# Reading a nanobody interface on a Streptosporangiaceae regulatory protein

The binder covers a surface built mostly from β-strands, where hydrophobic side chains lie among charged ones. This surface belongs to a regulatory protein from Streptosporangiaceae, and the binder is a 123-residue nanobody.

Target sequence: MRTIPIPVDVSMLRISCAKAPRPRLVSKETGEIKRDRDGNPIYEVTLLVEDEAGRMELVKVYVTPEPQIAPGDEVVPVGLAASIWEQAGRWGIAYRARSIIPAGSAGAGVG

Starting binder: EVQLLESGGGEVQPGGSLRLSCAASGFTFSSYLMSWYRQAPGKQREWVSVILDGGFTYYAESVKGRFTISRDNAKNTLYLQMSSLRAEDTAVYYCAKAKGVLGSPGNGGPHYWGQGTLVTVKP

The predicted pose of the binder on its target:
Amino acid sequence: MRTIPIPVDVSMLRISCAKAPRPRLVSKETGEIKRDRDGNPIYEVTLLVEDEAGRMELVKVYVTPEPQIAPGDEVVPVGLAASIWEQAGRWGIAYRARSIIPAGSAGAGVG
Amino acid sequence: EVQLLESGGGEVQPGGSLRLSCAASGFTFSSYLMSWYRQAPGKQREWVSVILDGGFTYYAESVKGRFTISRDNAKNTLYLQMSSLRAEDTAVYYCAKAKGVLGSPGNGGPHYWGQGTLVTVKP
Repeated sequence: MRTIPIPVDVSMLRISCAKAPRPRLVSKETGEIKRDRDGNPIYEVTLLVEDEAGRMELVKVYVTPEPQIAPGDEVVPVGLAASIWEQAGRWGIAYRARSIIPAGSAGAGVG
Repeated sequence: EVQLLESGGGEVQPGGSLRLSCAASGFTFSSYLMSWYRQAPGKQREWVSVILDGGFTYYAESVKGRFTISRDNAKNTLYLQMSSLRAEDTAVYYCAKAKGVLGSPGNGGPHYWGQGTLVTVKP
């Protein structure tokens, strides 16, 4: 079971790319890549998120297509949303973004 | 079973240097990201630095350029090299085994913390 995606406001957060984008795997053993309904490889990115209080979290985010970012880049996840999933009495949060771009480019034309 | 033991704290003059160590046991050290936090008297504990299992390092803005985090996976030891120390760096420094990455299945459980080591930067 999974909830609808709920938008996440990132305007008060400082976000950096902590690990390079990599394809999301269906299976580590086979190396099969998970794809969206259009056949595009889904990528996962680890982001380092800092808040105004100086707290830090690492957050895994799924995105398609491959974002053009590198570890250490300050970034903006565009269209970031969270869905809550539940299965067999366990639950978690899945994060997805429509894109992830360098913060310098986002600051040039925010709308 | 997870144990983290910090050492290397002490008194130092402004502009001085110290190297903190954290001896880790009870888990596969090389497989986990490790971090340093600090807590000044009367303040909330704040993040200082993190090192990922792949070796990438990140720093809070207040220490960037002055502090260097590193690890020795053969010795199960995390380090913090502190230089250009200032009065505002006075705090108890804690080694932490990070709780994992949000959005990954099985990311339950708290951070594990050491007992801390005191760093005092004298006027």

All structures and outcomes here come from computed models, not measurements. Numbering is sequential along each chain, without an antibody scheme. Each trial mutates the incumbent, the best binder so far, and is judged against it.

## Trial 1

What does L to M at position 52 do to affinity?

Prediction: Nothing meaningful, so L52 stays. This CDR2 leucine rests on target A18, and methionine keeps that contact while reaching target L48. The two similarly sized hydrophobic residues seem interchangeable here.

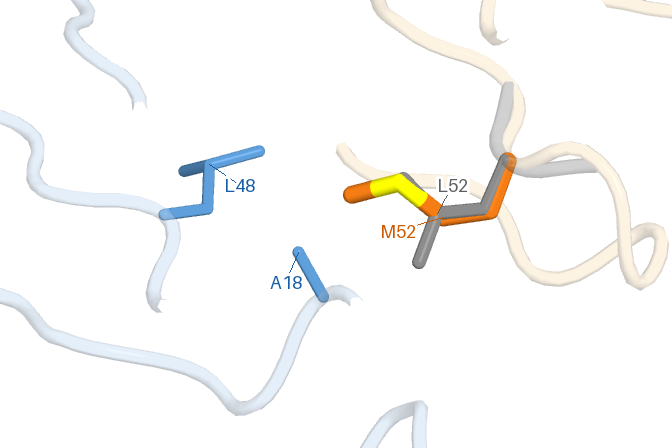
L to M at position 52 beside target A18 and L48, with the old side chain gray, the new orange and target residues blue. The close-ups each come from a single predicted structure, whose polar contacts are dashed; a bond that most other predictions lack is treated as absent in the text.

## Trial 2

How does Y to F at position 58 affect complex formation?

Prediction: It is strongly favoured, and this variant becomes the incumbent. In CDR2, tyrosine contacts target L48 and hydrogen-bonds to the backbone of target G72. Phenylalanine gives up that bond and lies against target A18 and L48. Without the hydroxyl, the ring probably settles better into this nonpolar patch.

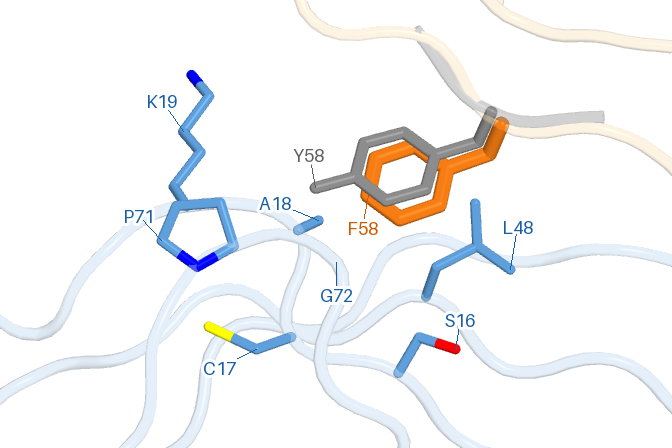
Y to F at position 58, with target A18, L48 and G72.

## Trial 3

Would a variant with F to D at position 58 and V to Y at position 101 outcompete the incumbent?

Prediction: No, it would plausibly lose heavily. Binder F58 normally covers target A18 and L48, and V101 in CDR3 meets target L58, V59 and K60. The variant cannot be placed reliably. Burying a charge is a likely cost, though the tyrosine may contribute.

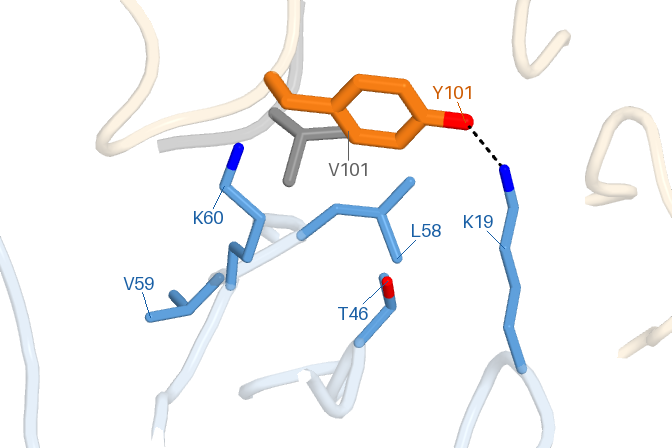
V to Y at position 101, with target L58, V59 and K60.

## Trial 4

Do G to D at position 54 and N to G at position 107 weaken or strengthen association?

Prediction: They strengthen it, and both carry forward. Position 54 in CDR2 has no lasting contact before or after, while position 107 in CDR3 loses a hydrogen bond to the backbone of target W91. The contacts do not explain the gain.

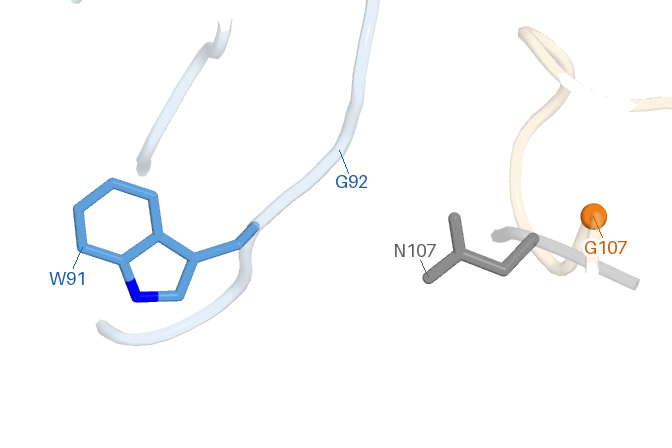
N to G at position 107, with target W91 and G92.

## Trial 5

What do L to N at position 33, A to I at position 98 and G to Y at position 108 do to the interaction?

Prediction: They tighten it, and all three are kept. N33 in CDR1 meets target L58, as leucine did. Two previously unengaged CDR3 positions join in: I98 grazes target M56 and L58, and Y108 pairs its backbone with that of target L58. These additions may outweigh the packing that binder V101 loses, but no mutation can be credited alone.

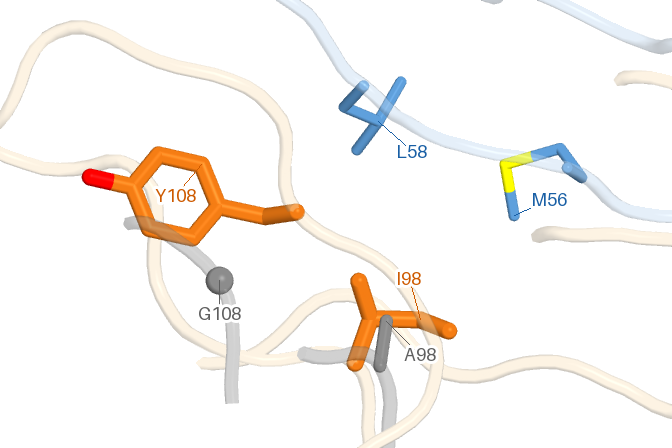
G to Y at position 108 and A to I at position 98, with target M56 and L58.

## Trial 6

What do G to L at position 103 and G to Y at position 109 do to affinity?

Prediction: They lower it. In CDR3, L103 gains contact with target I93 and Y95, while position 109 loses its light touch on target M56 and E57. The binder shifts and its Y108 backbone bond breaks, perhaps because the loop relies on glycine's flexibility.

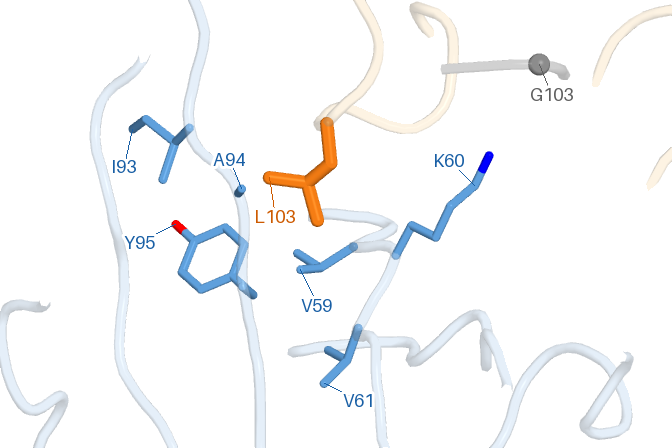
G to L at position 103, with target I93 and Y95.

## Trial 7

How do V to W at position 101 and P to I at position 105 affect complex formation?

Prediction: It is disfavoured. Both CDR3 positions previously only brush the target. Now W101 covers target K19, T46, L58 and K60, and I105 reaches target R90. Binder L102 replaces Y108 in bonding to the target L58 backbone. The broader contact does not account for the decline.

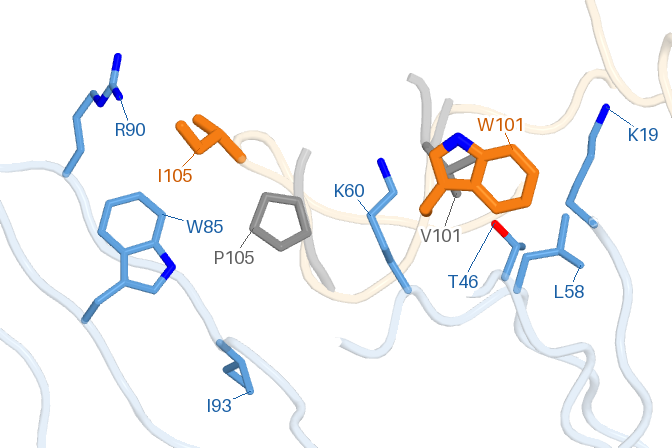
V to W at position 101 and P to I at position 105, with target K19, K60 and R90.

## Trial 8

Would a variant with L to S at position 52 and F to V at position 56 outcompete the incumbent?

Prediction: No, it would plausibly lose. Serine abandons leucine's contacts with target A18 and K19, valine keeps target P71 but not G72, and the binder moves. The smaller side chains probably leave CDR2 underpacked.

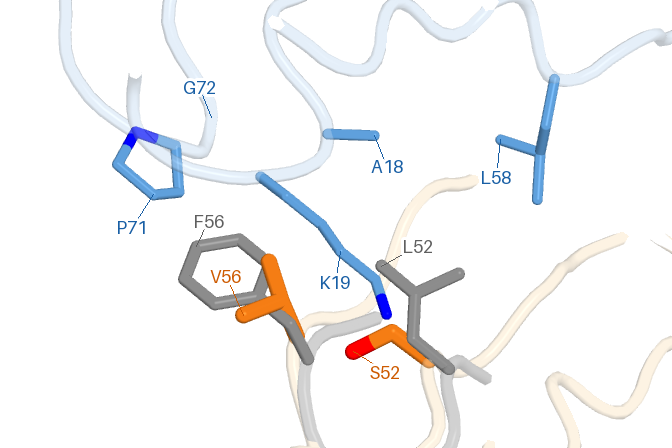
L to S at position 52 and F to V at position 56, with target A18, K19 and P71.

## Trial 9

Do N to M at position 33 and L to A at position 52 weaken or strengthen association?

Prediction: They weaken it. M33 reaches target K19 as well as L58, but A52 only skims target A18. The binder shifts, breaking the backbone bond between its framework W47 and target G54. Shortening residue 52 is again a plausible cause.

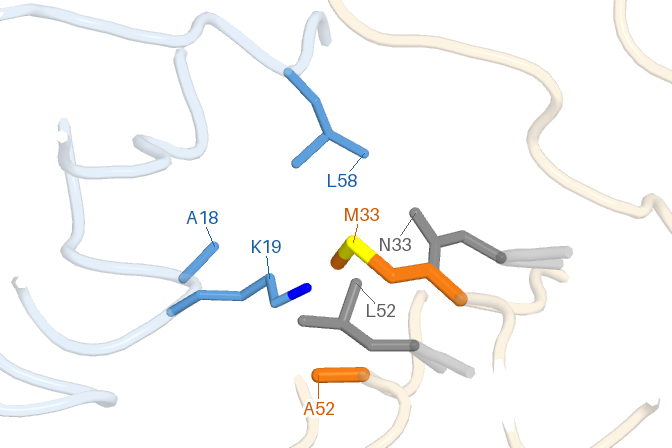
N to M at position 33 and L to A at position 52, with target A18, K19 and L58.

## Trial 10

What do D to Q at position 53 and G to W at position 103 do to the interaction?

Prediction: They loosen it greatly. Neutral glutamine cannot keep the CDR2 salt bridge to target K19, and W103 makes only glancing contact with target W91, G92 and I93 as the binder moves. Lost charge pairing and added bulk could both matter.

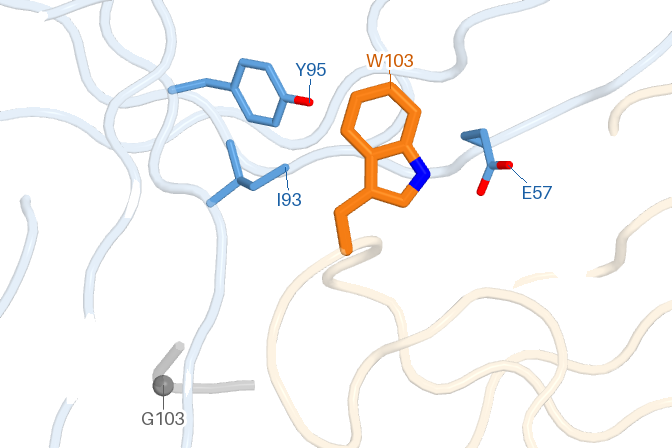
G to W at position 103, with target E57, I93 and Y95.

## Trial 11

What do L to W at position 52 and G to D at position 103 do to affinity?

Prediction: They lower it sharply, and no dependable binding mode emerges. Tryptophan may overfill leucine's place against target A18 and K19, although the new charge at the previously unengaged position 103 could also interfere.

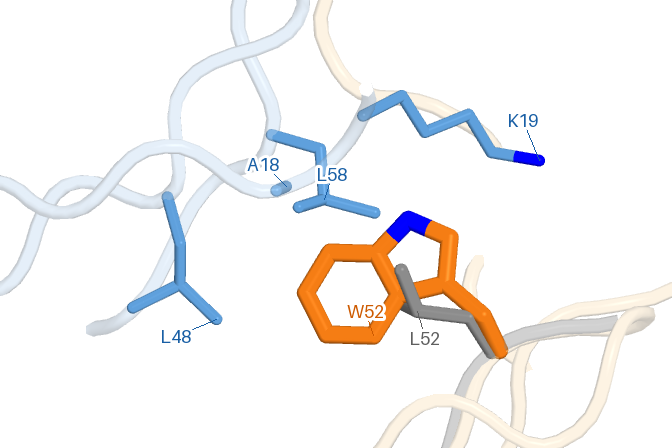
L to W at position 52, overlaid on the incumbent's pose near target A18 and K19.

## Trial 12

How do F to H at position 56 and G to Q at position 103 affect complex formation?

Prediction: It is essentially unaffected, so the incumbent stays. Histidine retains target P71 but loses G72, while Q103 finds target K60 and A94. The shifted binder trades its Y108 backbone bond for V101 packing, so gains and losses may cancel.

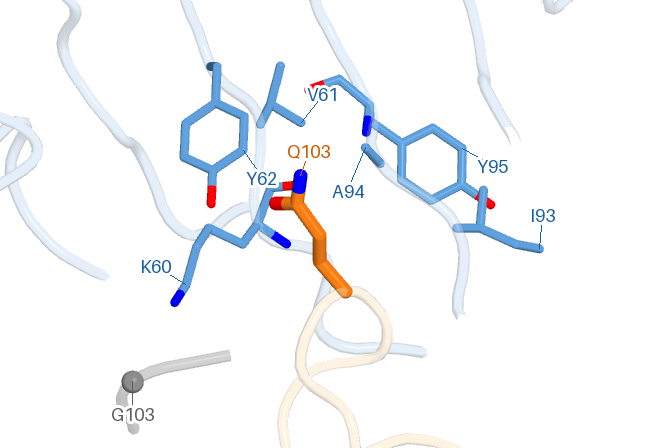
G to Q at position 103, with target K60 and A94.

## Trial 13

Would a variant with L to K at position 52 and G to E at position 107 outcompete the incumbent?

Prediction: No, it would plausibly lose by far, and its placement is uncertain. Binder L52 lies against target K19 and binder G107 skims target E57, so either mutation could bring like charges together.

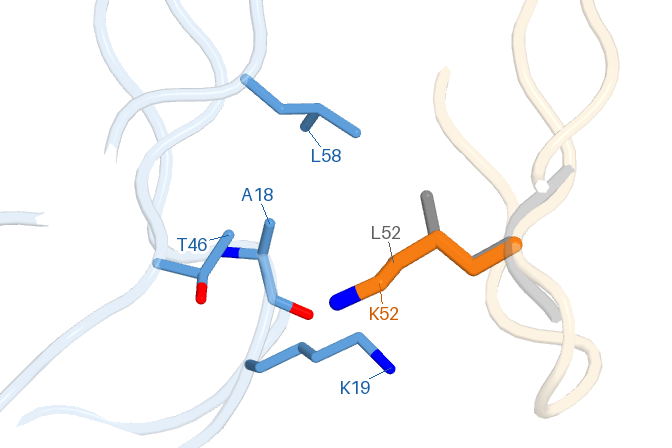
L to K at position 52, overlaid on the incumbent's pose near target A18 and K19.

## Trial 14

Do S to L at position 35, F to W at position 56 and F to I at position 58 weaken or strengthen association?

Prediction: They weaken it greatly. L35 in CDR1 meets target M56 more fully, and W56 hydrogen-bonds to the target A18 backbone. However, I58 loses target S16 and G72, and the displaced binder forfeits both its D53 salt bridge and its L52 contact with target A18. Disrupting CDR2 probably outweighs the additions.

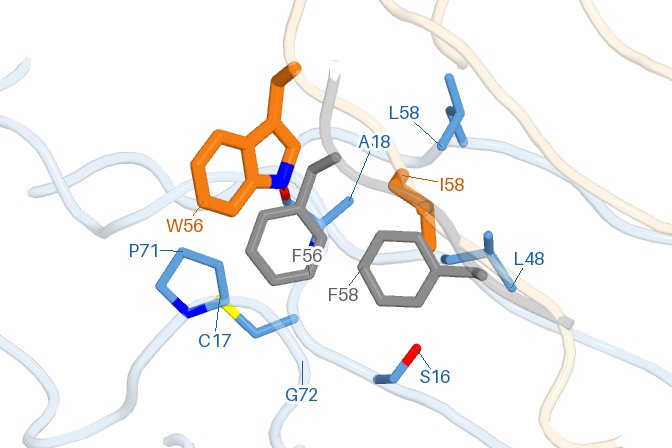
F to W at position 56 and F to I at position 58, with target A18, L48 and P71.

## Trial 15

What do N to W at position 33 and S to E at position 104 do to the interaction?

Prediction: Nothing notable, and neither is kept. W33 extends from target L58 to K19 and T46, and E104 in CDR3 gains a salt bridge to target K60. The binder shifts, losing its Y108 backbone bond and its V50 contact with target M56, which may offset the gains.

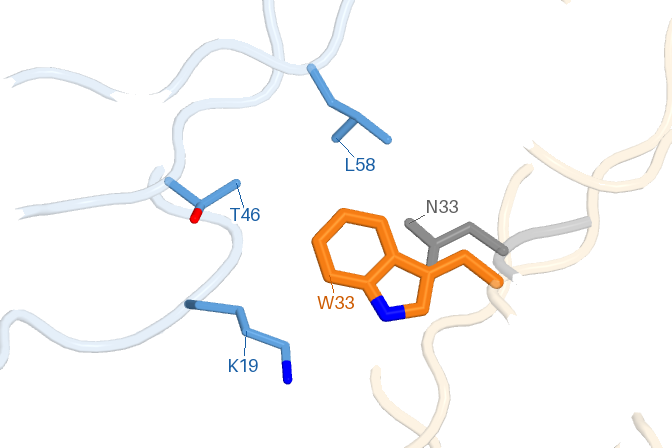
N to W at position 33, with target K19, T46 and L58.

## Trial 16

What does L to W at position 52 alone do to affinity?

Prediction: It lowers it sharply. Leucine's fit against target A18 and K19 gives way to a complex with no trustworthy arrangement. This mutation suffices for a loss like that in trial 11, probably because the ring is too large.

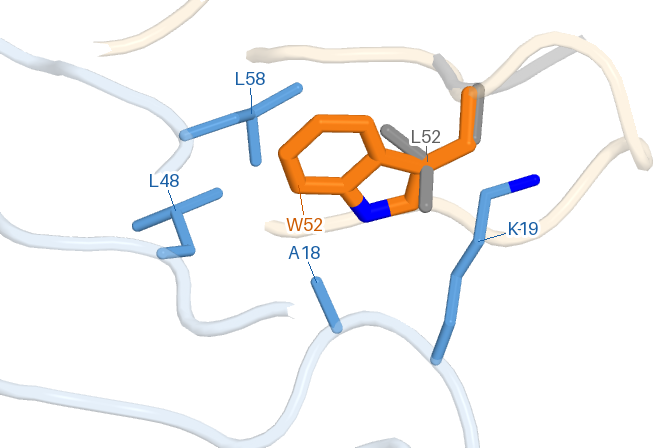
L to W at position 52, overlaid on the incumbent's pose near target A18, K19 and L48.

## Trial 17

How do D to Q at position 54 and F to W at position 58 affect complex formation?

Prediction: It is disfavoured. Q54 leans on target K19, which aspartate only grazes, and W58 adds target C17 to phenylalanine's contacts. The binder shifts and loses its Y108 backbone bond, possibly to accommodate the larger ring.

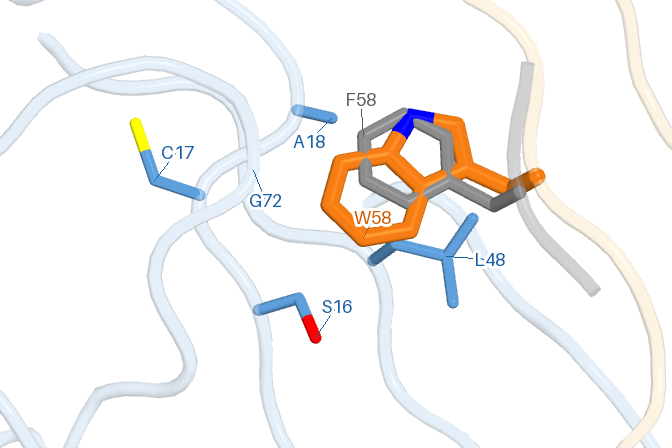
F to W at position 58, with target S16, C17, A18 and L48.

## Trial 18

Would a variant with N to F at position 33 and F to W at position 58 outcompete the incumbent?

Prediction: No, it would plausibly lose. F33 adds target K19 and W58 adds target C17, but the binder moves, and its W47 and Y108 lose their backbone bonds. Two losing variants share W58, which casts suspicion on it without isolating it.

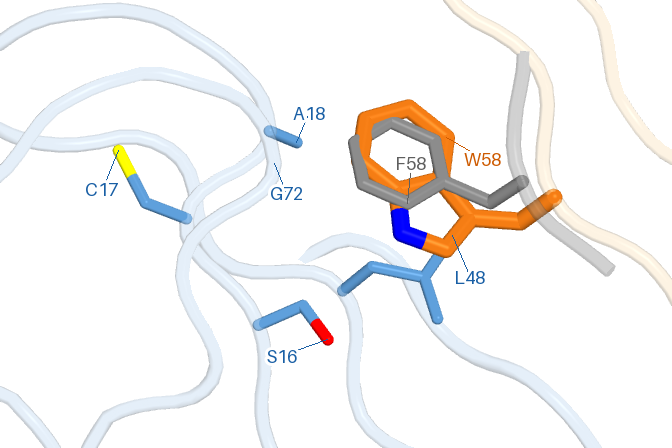
F to W at position 58, with target C17, L48 and G72.

## Trial 19

What do F to Q at position 56 and Y to D at position 108 do to the interaction?

Prediction: They tighten it, and both are kept. Q56 touches target P71 and G72 more lightly than phenylalanine does, and D108 gives up the backbone bond to target L58. Binder V101 regains target L58, V59 and K60. CDR3 may sit better, but that packing also returns in losing variants, so it cannot fully explain the gain.

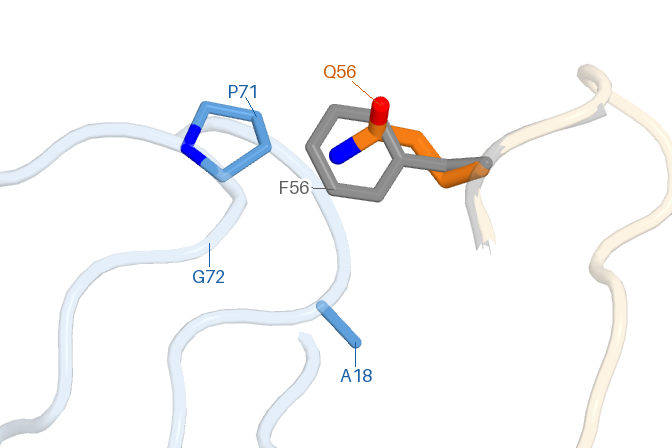
F to Q at position 56, with target A18, P71 and G72.

## The resulting design

The trial 19 variant is the overall best, with a confidently modelled interface and far better predicted binding than the start. It carries N33, D54, Q56, F58, I98, G107 and D108.

Final binder: EVQLLESGGGEVQPGGSLRLSCAASGFTFSSYNMSWYRQAPGKQREWVSVILDDGQTFYAESVKGRFTISRDNAKNTLYLQMSSLRAEDTAVYYCAKIKGVLGSPGGDGPHYWGQGTLVTVKP

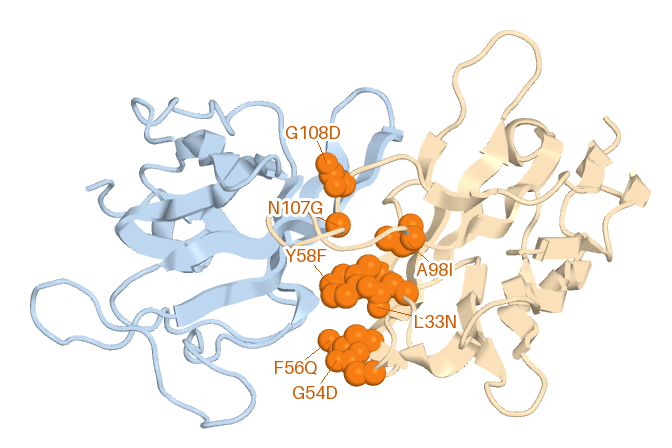
The final complex, with the target pale blue, the binder pale orange and side chains that differ from the start as orange spheres.

## What this target wants

The predictions favour a closely fitted CDR2. Phenylalanine at binder position 58, over target A18 and L48, gives the only gain traced to a single mutation. Position 52 suits a medium hydrophobic residue, leucine or methionine, and position 53 appears to want an acid facing target K19.

In the final model, binder V101 and L102 lay hydrophobic side chains along the target strand from E57 to K60, with L102 adding backbone hydrogen bonds. Framework W47 covers target L48, E50 and M56, though neither it nor L102 is varied. Binder positions 33 and 56 accept polar residues.

The predictions argue against tryptophan at position 52. Less certainly, since these mutations come in combinations, they disfavour small or positive residues there, aspartate, isoleucine or tryptophan at 58, and large aromatics at 101. Extra contacts alone are a poor guide to predicted affinity.